# Editing a minibinder against a bacterial cupin type-2 domain

Target, a bacterial cupin type-2 domain-containing protein: MSNLFTNLPNDLSNEVFTDLVTSHSVRIERIVSSGQSSPESGWYDQDENEWVLVLEGFGTIIFEDGTEKTLCKGDYLTIPAHQKHKVSKTDPDNLTIWLAVFY

Starting minibinder, 65 residues: QFFFSPEGFVFDGFDENNEDDLEAMIAFLLDQLANGNYDEGVRERLLDQLIYYIQRLIELQEAQQ

Predicted starting complex, target first:
Amino acid sequence: MSNLFTNLPNDLSNEVFTDLVTSHSVRIERIVSSGQSSPESGWYDQDENEWVLVLEGFGTIIFEDGTEKTLCKGDYLTIPAHQKHKVSKTDPDNLTIWLAVFY
Amino acid sequence: QFFFSPEGFVFDGFDENNEDDLEAMIAFLLDQLANGNYDEGVRERLLDQLIYYIQRLIELQEAQQ
């Protein structure tokens, strides 16, 4: 098994997205953040459902209705297709590692 | 088609070395975790199964690279 905690990116000036699985029915990404947040304007709005798990660090997801959800290590969340969301905060002191499944 | 067993969900002819089967299982487990009404013990087992199959699918696609 590949280790999701190794081969981490050297340049973390921006979040780094790594495709782990690509197919027509499922896409799986590792996301590595270092204190980044989404731009103040604009929202993610995708055709797929998204299941996201935090493996290290923490992150806060905000939704268009103002709802906030903070995920720590071991926490997961399902974001239905077309539910607008963005990341408002990630751990400023440590790396945050996310596993995302789009389906 | 999908059957519940003591080890979790399966379907007839499921092959954990087949990418299409893994994708179907992963999508099914994700739908069950999102929409199913399971107690904590069953939910934990389904999550364990999901993580195992995600790991298997990653390994299979890496082997094809």

The site was a largely hydrophobic face of the target's strands, including L20, V21, I28, W51, Y76, V101 and Y103, with a loop at its edge carrying S23, S25 and V26. The binder laid two helices across it. All structures and binding effects here came from calculation, not experiment.

Each variant was built on and compared with the template, meaning the best design up to that point. Residues belong to the binder unless assigned to the target.

## L30→A

Swapped into the template, L30→A impaired predicted binding. In helix 1, L30 had rested against target W51, V101 and Y103. Alanine kept the aromatic partners but no longer reached V101. Although I26, D31 and L33 picked up contacts, they apparently could not replace a side chain filling this hydrophobic patch. The edit was dropped.

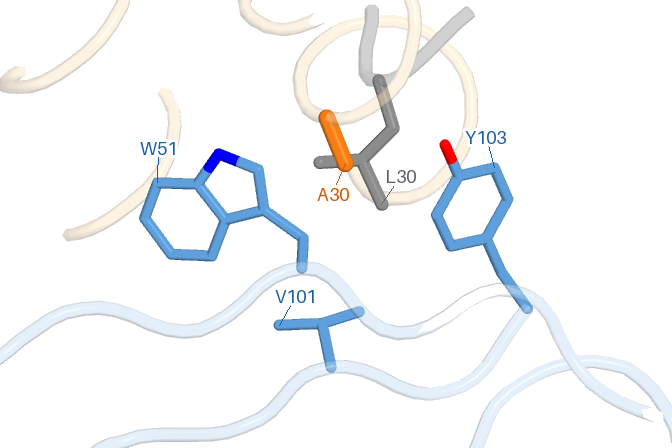
L30→A near target W51, V101 and Y103, with the old side chain gray, the new one orange and target residues blue. Here and below, any dashes link polar atoms that lie close in one sampled model; the text goes by what most predictions agree on, which may be fewer bonds.

## E23→K, L30→I, L57→V and Q61→H

With these edits in place, the modelled target was engaged far worse than by the template, and no reliable binding arrangement emerged. E23 had hydrogen-bonded to target S23 and S25, a role that positively charged lysine would struggle to copy. L57 and Q61, in helix 2, had covered target V21. With position 30 also changed, no single edit could be blamed.

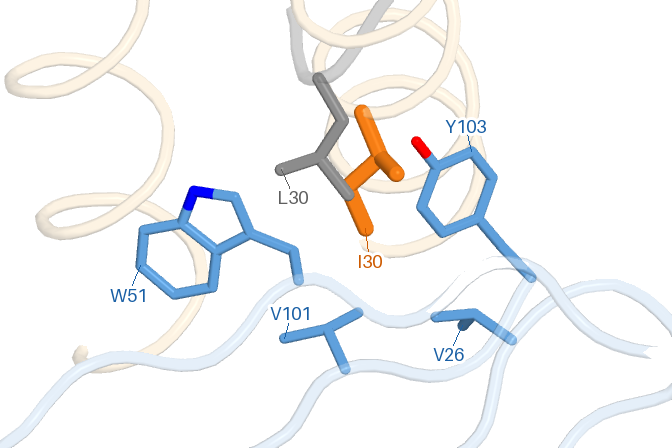
L30→I beside target V26, W51, V101 and Y103.

## S5→N, L30→K and Q61→E

According to the model, this combination likely diminished binding greatly, leaving the binder's placement uncertain. S5, in a loop, had no lasting contact to lose. Lysine brought a charge to the hydrophobic patch around target W51, while glutamate could not donate a hydrogen bond to the target T22 backbone as Q61 could. Either might have been costly.

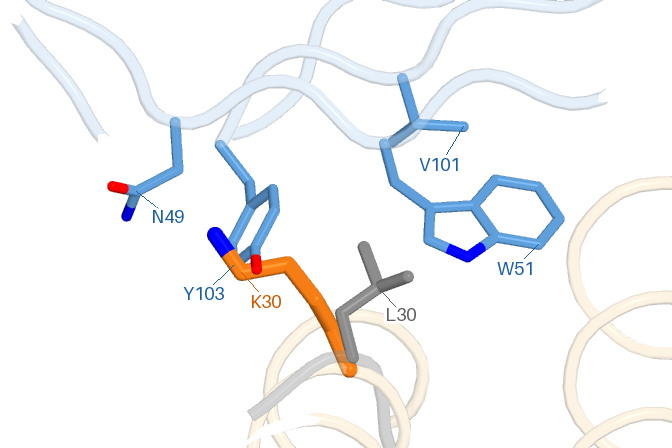
L30→K near target W51, V101 and Y103, with the variant overlaid on the template's pose.

## E23→N, L30→K, A34→L and Q55→W

With these edits, predicted binding fell sharply and no dependable complex formed. Besides again putting a charge at position 30, they shortened the side chain that had reached the target's serines and enlarged A34, which sat against target T78. Q55 had made no regular contact. The template stayed.

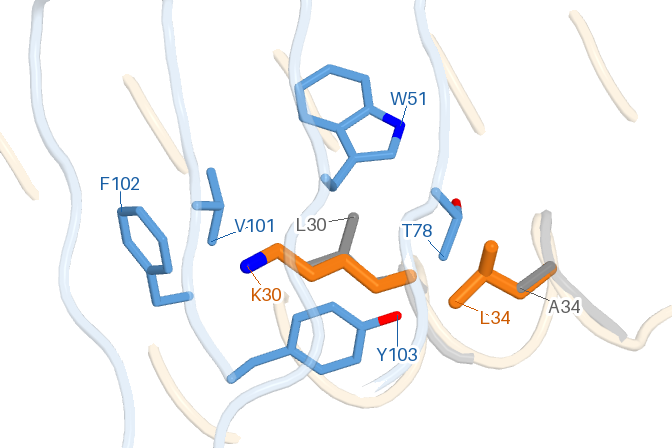
L30→K and A34→L near target W51, T78 and Y103, with the variant superimposed on the template's pose.

## Q61→M

Introduced alone, Q61→M severely impaired predicted binding, and the binder found no convincing position. Glutamine had both leaned on target V21 and hydrogen-bonded to the backbone of target T22. Methionine has a similar length but no hydrogen-bond donor in its side chain, suggesting that the polar link mattered at this end of helix 2.

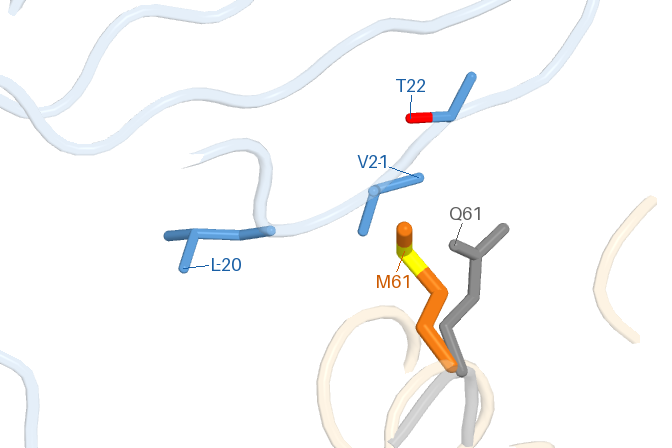
Q61→M beside target L20, V21 and T22, with the variant overlaid on the template's pose.

## E7→P, N18→D, Y53→F and E59→A

With these edits in place, the target was predicted to be engaged about as well as by the template. Positions 7 and 18 lay in loops, and 53 and 59 in helix 2. None touched the target consistently before or after, which probably explained the tolerance. They were not kept.

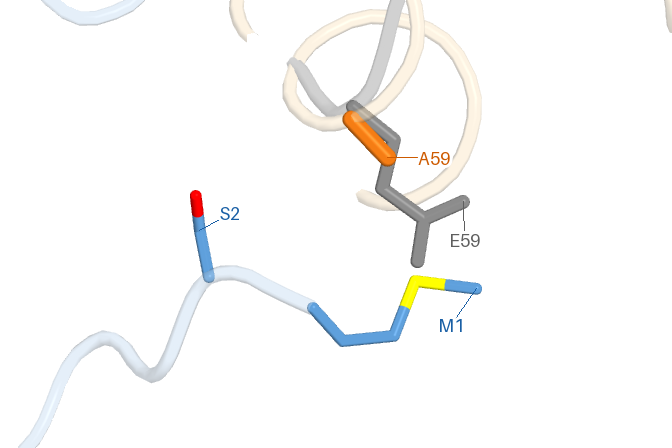
E59→A with target M1 and S2.

## R43→F, L50→F, I54→L and I58→G

By the model's account, these helix 2 edits likely weakened binding a great deal, and no trustworthy pose remained. R43 had only grazed target Y76, but L50, I54 and I58 had met target W51, I28 and L20, respectively. Reshaping that hydrophobic row could have spoiled the fit, and glycine both removed a side chain and tends to destabilize helices.

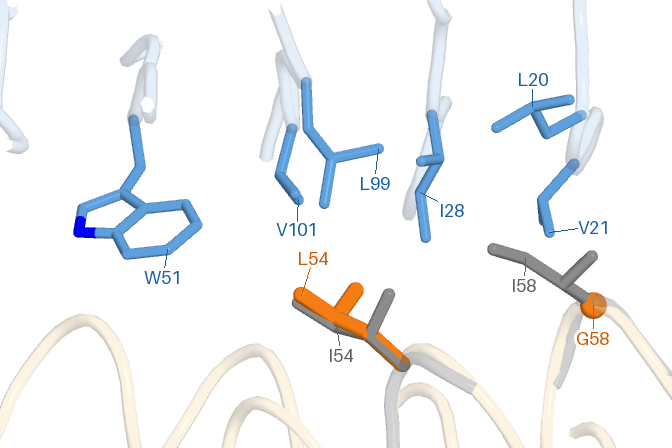
I54→L and I58→G near target L20, V21 and I28, with the variant placed on the template's pose.

## A24→K, L30→I, D39→N and Q55→E

Under these edits, computed binding stayed about level. Isoleucine preserved leucine's contacts with target W51, V101 and Y103, so a similarly sized hydrophobe appeared acceptable. Positions 24 and 39 stayed off the interface, and E55 brushed target L4. New contacts from L33 to target Y76, and from L47 and I51 to target L53, brought no clear gain. The template was retained.

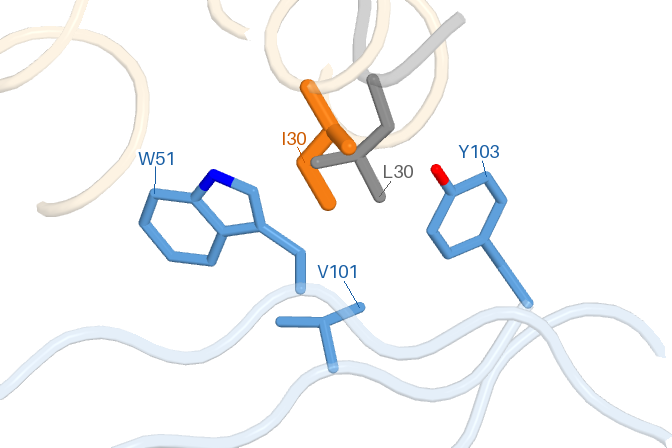
L30→I against target W51, V101 and Y103.

## E23→R, L30→Y and E59→K

Swapped into the template, this set greatly impaired predicted binding and left the complex ill-defined. Arginine reversed the charge facing target S23 and S25, and tyrosine may have been too bulky between target W51 and Y103. E59 had not been a steady contact. The effects could not be separated.

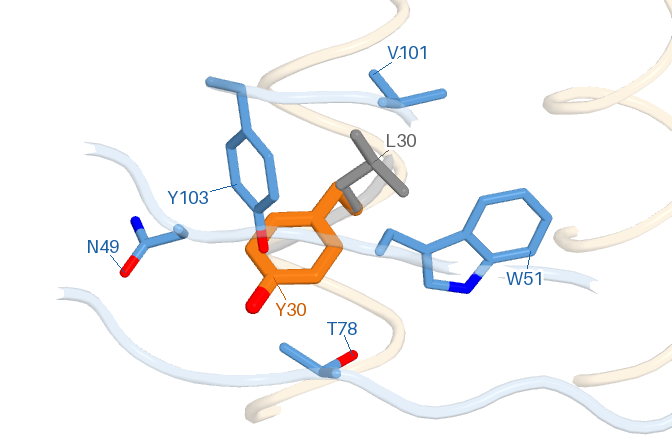
L30→Y near target W51, V101 and Y103, with the variant overlaid on the template's pose.

## A34→L, L47→W and I54→Q

With these edits, the modelled target was engaged far worse, with no credible docking. Larger side chains replaced A34, next to target T78, and L47, which had lain against target W51 and Y76. Glutamine put a polar group where I54 had met target I28. Crowding or the loss of hydrophobic contact could have been responsible.

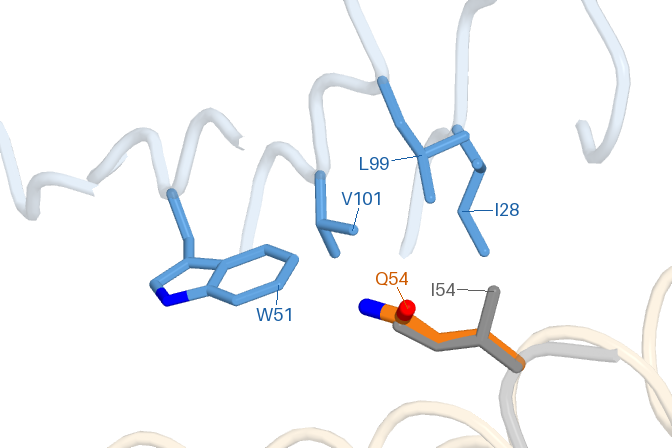
I54→Q near target I28, W51, L99 and V101, with the variant superimposed on the template's pose.

## M25→Q, A34→Q, Q55→E and Q61→L

The model indicated that these edits likely reduced binding steeply, and it could not place the binder reliably. M25 and Q55 had lacked stable contacts, while glutamine added bulk beside target T78. Leucine at 61, like methionine earlier, could not supply the hydrogen bond to target T22, one plausible cause among several.

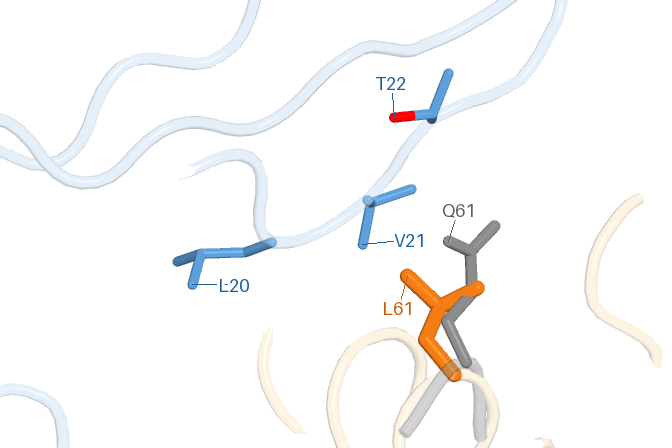
Q61→L beside target L20, V21 and T22, with the variant placed on the template's pose.

## I51→L

With I51→L, predicted binding went up. Both the old and new side chains, in helix 2, only skimmed target W51 and L53, so the contacts did not explain the gain. Leucine generally suits helices better than isoleucine, which may have helped. This variant became the template.

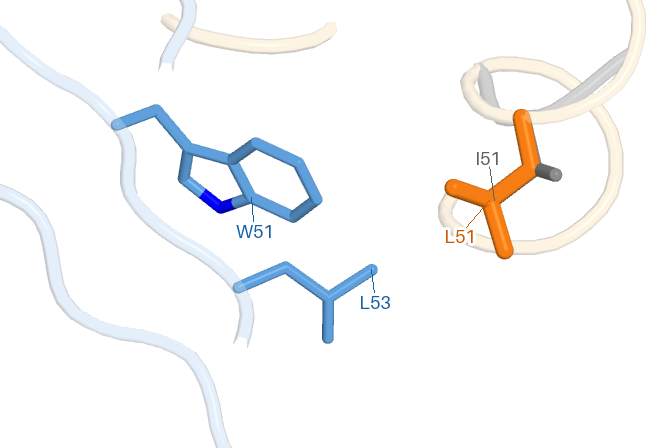
I51→L next to target W51 and L53.

## A34→V, L47→F, L51→E and L57→A

Placed in the template, these edits badly impaired predicted binding, and no secure pose was found. Glutamate introduced a charge near hydrophobic target W51 and L53, and alanine trimmed the side chain covering target V21. Valine and phenylalanine added bulk by target T78 and Y76, respectively. Any of these might have contributed.

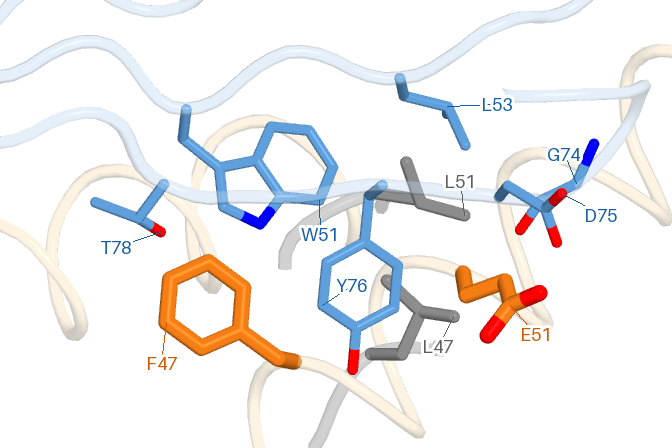
L47→F and L51→E near target W51, L53 and Y76.

## A27→L, L30→I, A34→D and Q61→Y

With these edits in place, the target was predicted to be engaged better than by the template. A27 had scarcely reached target Y103, whereas leucine settled against it and target V26. I30 kept the contacts of L30. D34 turned simple contact with target T78 into a hydrogen bond, a natural pairing of carboxylate and hydroxyl.

Y61 lay on target V21 and T22 and hydrogen-bonded to T22, offering the polar group that methionine had lacked. Elsewhere, L33 gained target Y76 as L47 lost it, and L47 and L51 packed against target L53. The edits were carried forward together, with none individually credited.

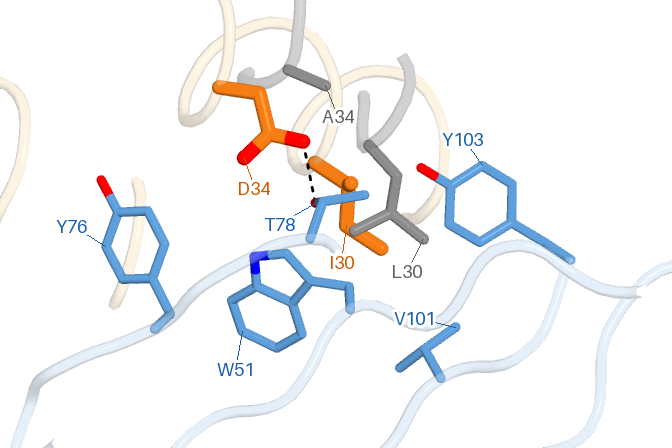
L30→I and A34→D against target W51, T78, V101 and Y103.

## Q55→E, I58→V and E59→F

From what the model showed, these edits likely enhanced binding. In the template, Q55 had by now been touching target S2 and hydrogen-bonding to its backbone. E55 hydrogen-bonded to S2, reached target L4 and added a backbone hydrogen bond with target N3. V58 kept target L20 but exchanged target V21 for N3, which the formerly uninvolved position 59 now grazed.

Y61 gained a bond to the target T22 backbone, while R43 lost one to target Y76. A closer hold on the target's N-terminus may have explained the improvement, and this became the template.

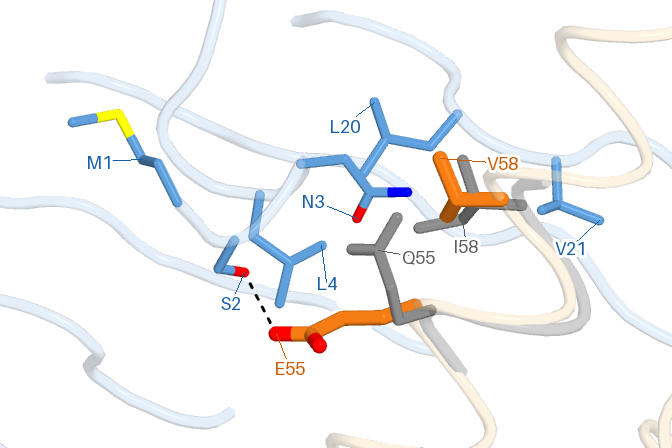
Q55→E and I58→V near target S2, N3, L4 and L20.

## R43→H

With R43→H, computed binding stayed essentially where it was. Arginine had rested on target Y76, and histidine did so too while adding a hydrogen bond. Such a bond at the interface's edge may gain little over bonding to water. R43 was retained.

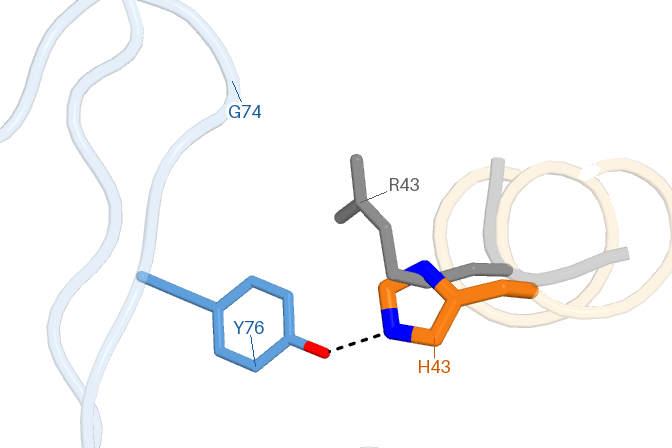
R43→H beside target G74 and Y76.

## L27→M, L51→V, E55→S and V58→Y

Swapped into the template, these edits strongly impaired predicted binding, and the binder sat differently. M27 lost target V26 and Y103, V51 moved from target L53 to W51 and V101, and S55 gave up the N-terminal contacts, only brushing target W51. Y58 left target N3 and L20 for target F5, L53 and L55, bonding to the L55 backbone. These new contacts apparently did not compensate.

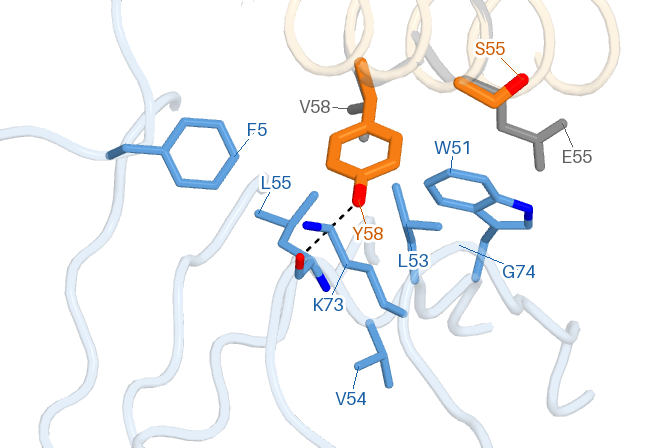
V58→Y and E55→S near target F5, W51, L53 and L55, with the old binder overlaid on the new pose.

## E23→Q, L47→Y, L50→I and E62→M

With these edits, the modelled target was engaged far worse, in a changed pose. Q23 lost the bonds to target S23 and S25 and merely grazed target M1. Y47 and I50 left target W51, the tyrosine meeting target V26 and Y103 and the isoleucine just reaching V26. Position 62 shifted from near target N3 to target L55 and K73. Losing both polar and hydrophobic anchors could have allowed the move, and the edits were discarded.

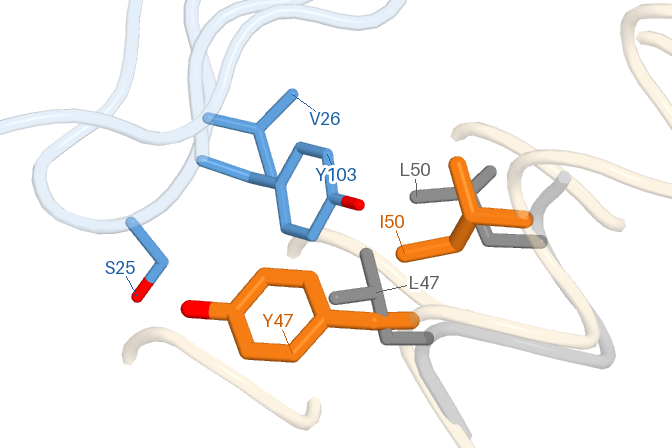
L47→Y and L50→I near target S25, V26 and Y103, with the old binder overlaid on the new pose.

## The final design

The best design combined A27→L, L30→I, A34→D, I51→L, Q55→E, I58→V, E59→F and Q61→Y. It was predicted to bind far better than the start, with a confidently modelled interface.

Final sequence: QFFFSPEGFVFDGFDENNEDDLEAMILFLIDQLDNGNYDEGVRERLLDQLLYYIERLVFLYEAQQ

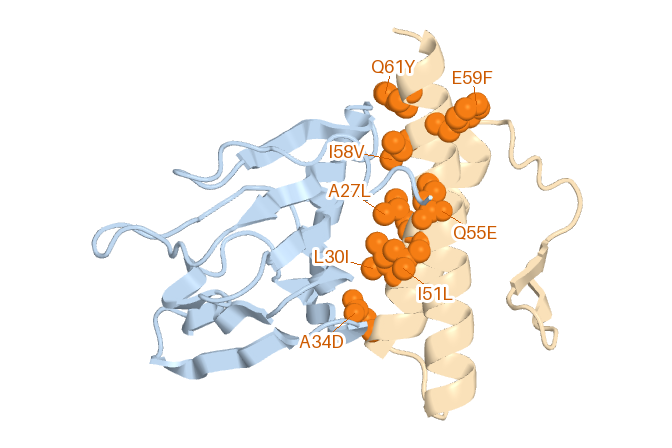
The final complex, with the target pale blue, the binder pale orange and side chains changed from the start as orange spheres.

## What this target wants

The predictions favored a hydrophobic center of medium-sized aliphatic side chains. Leucine or isoleucine at 30 covered target W51, V101 and Y103, with L27 and L33 reaching target Y103 and Y76. Along helix 2, L47, L50 and L51 covered target W51 and L53, I54 met target I28 and L99, and L57 and V58 met target V21 and L20.

Around that center, they favored hydrogen-bonding partners: E23 for target S23 and S25, D34 for target T78, E55 for the target's N-terminus, and a donor such as tyrosine at 61 for target T22.

The clearest things to avoid were alanine at 30 and methionine at 61, each tested alone. Charges at 30 or 51, aromatics at 30, 47 or 50, and replacements of E23 also accompanied large predicted losses, though only alongside other edits.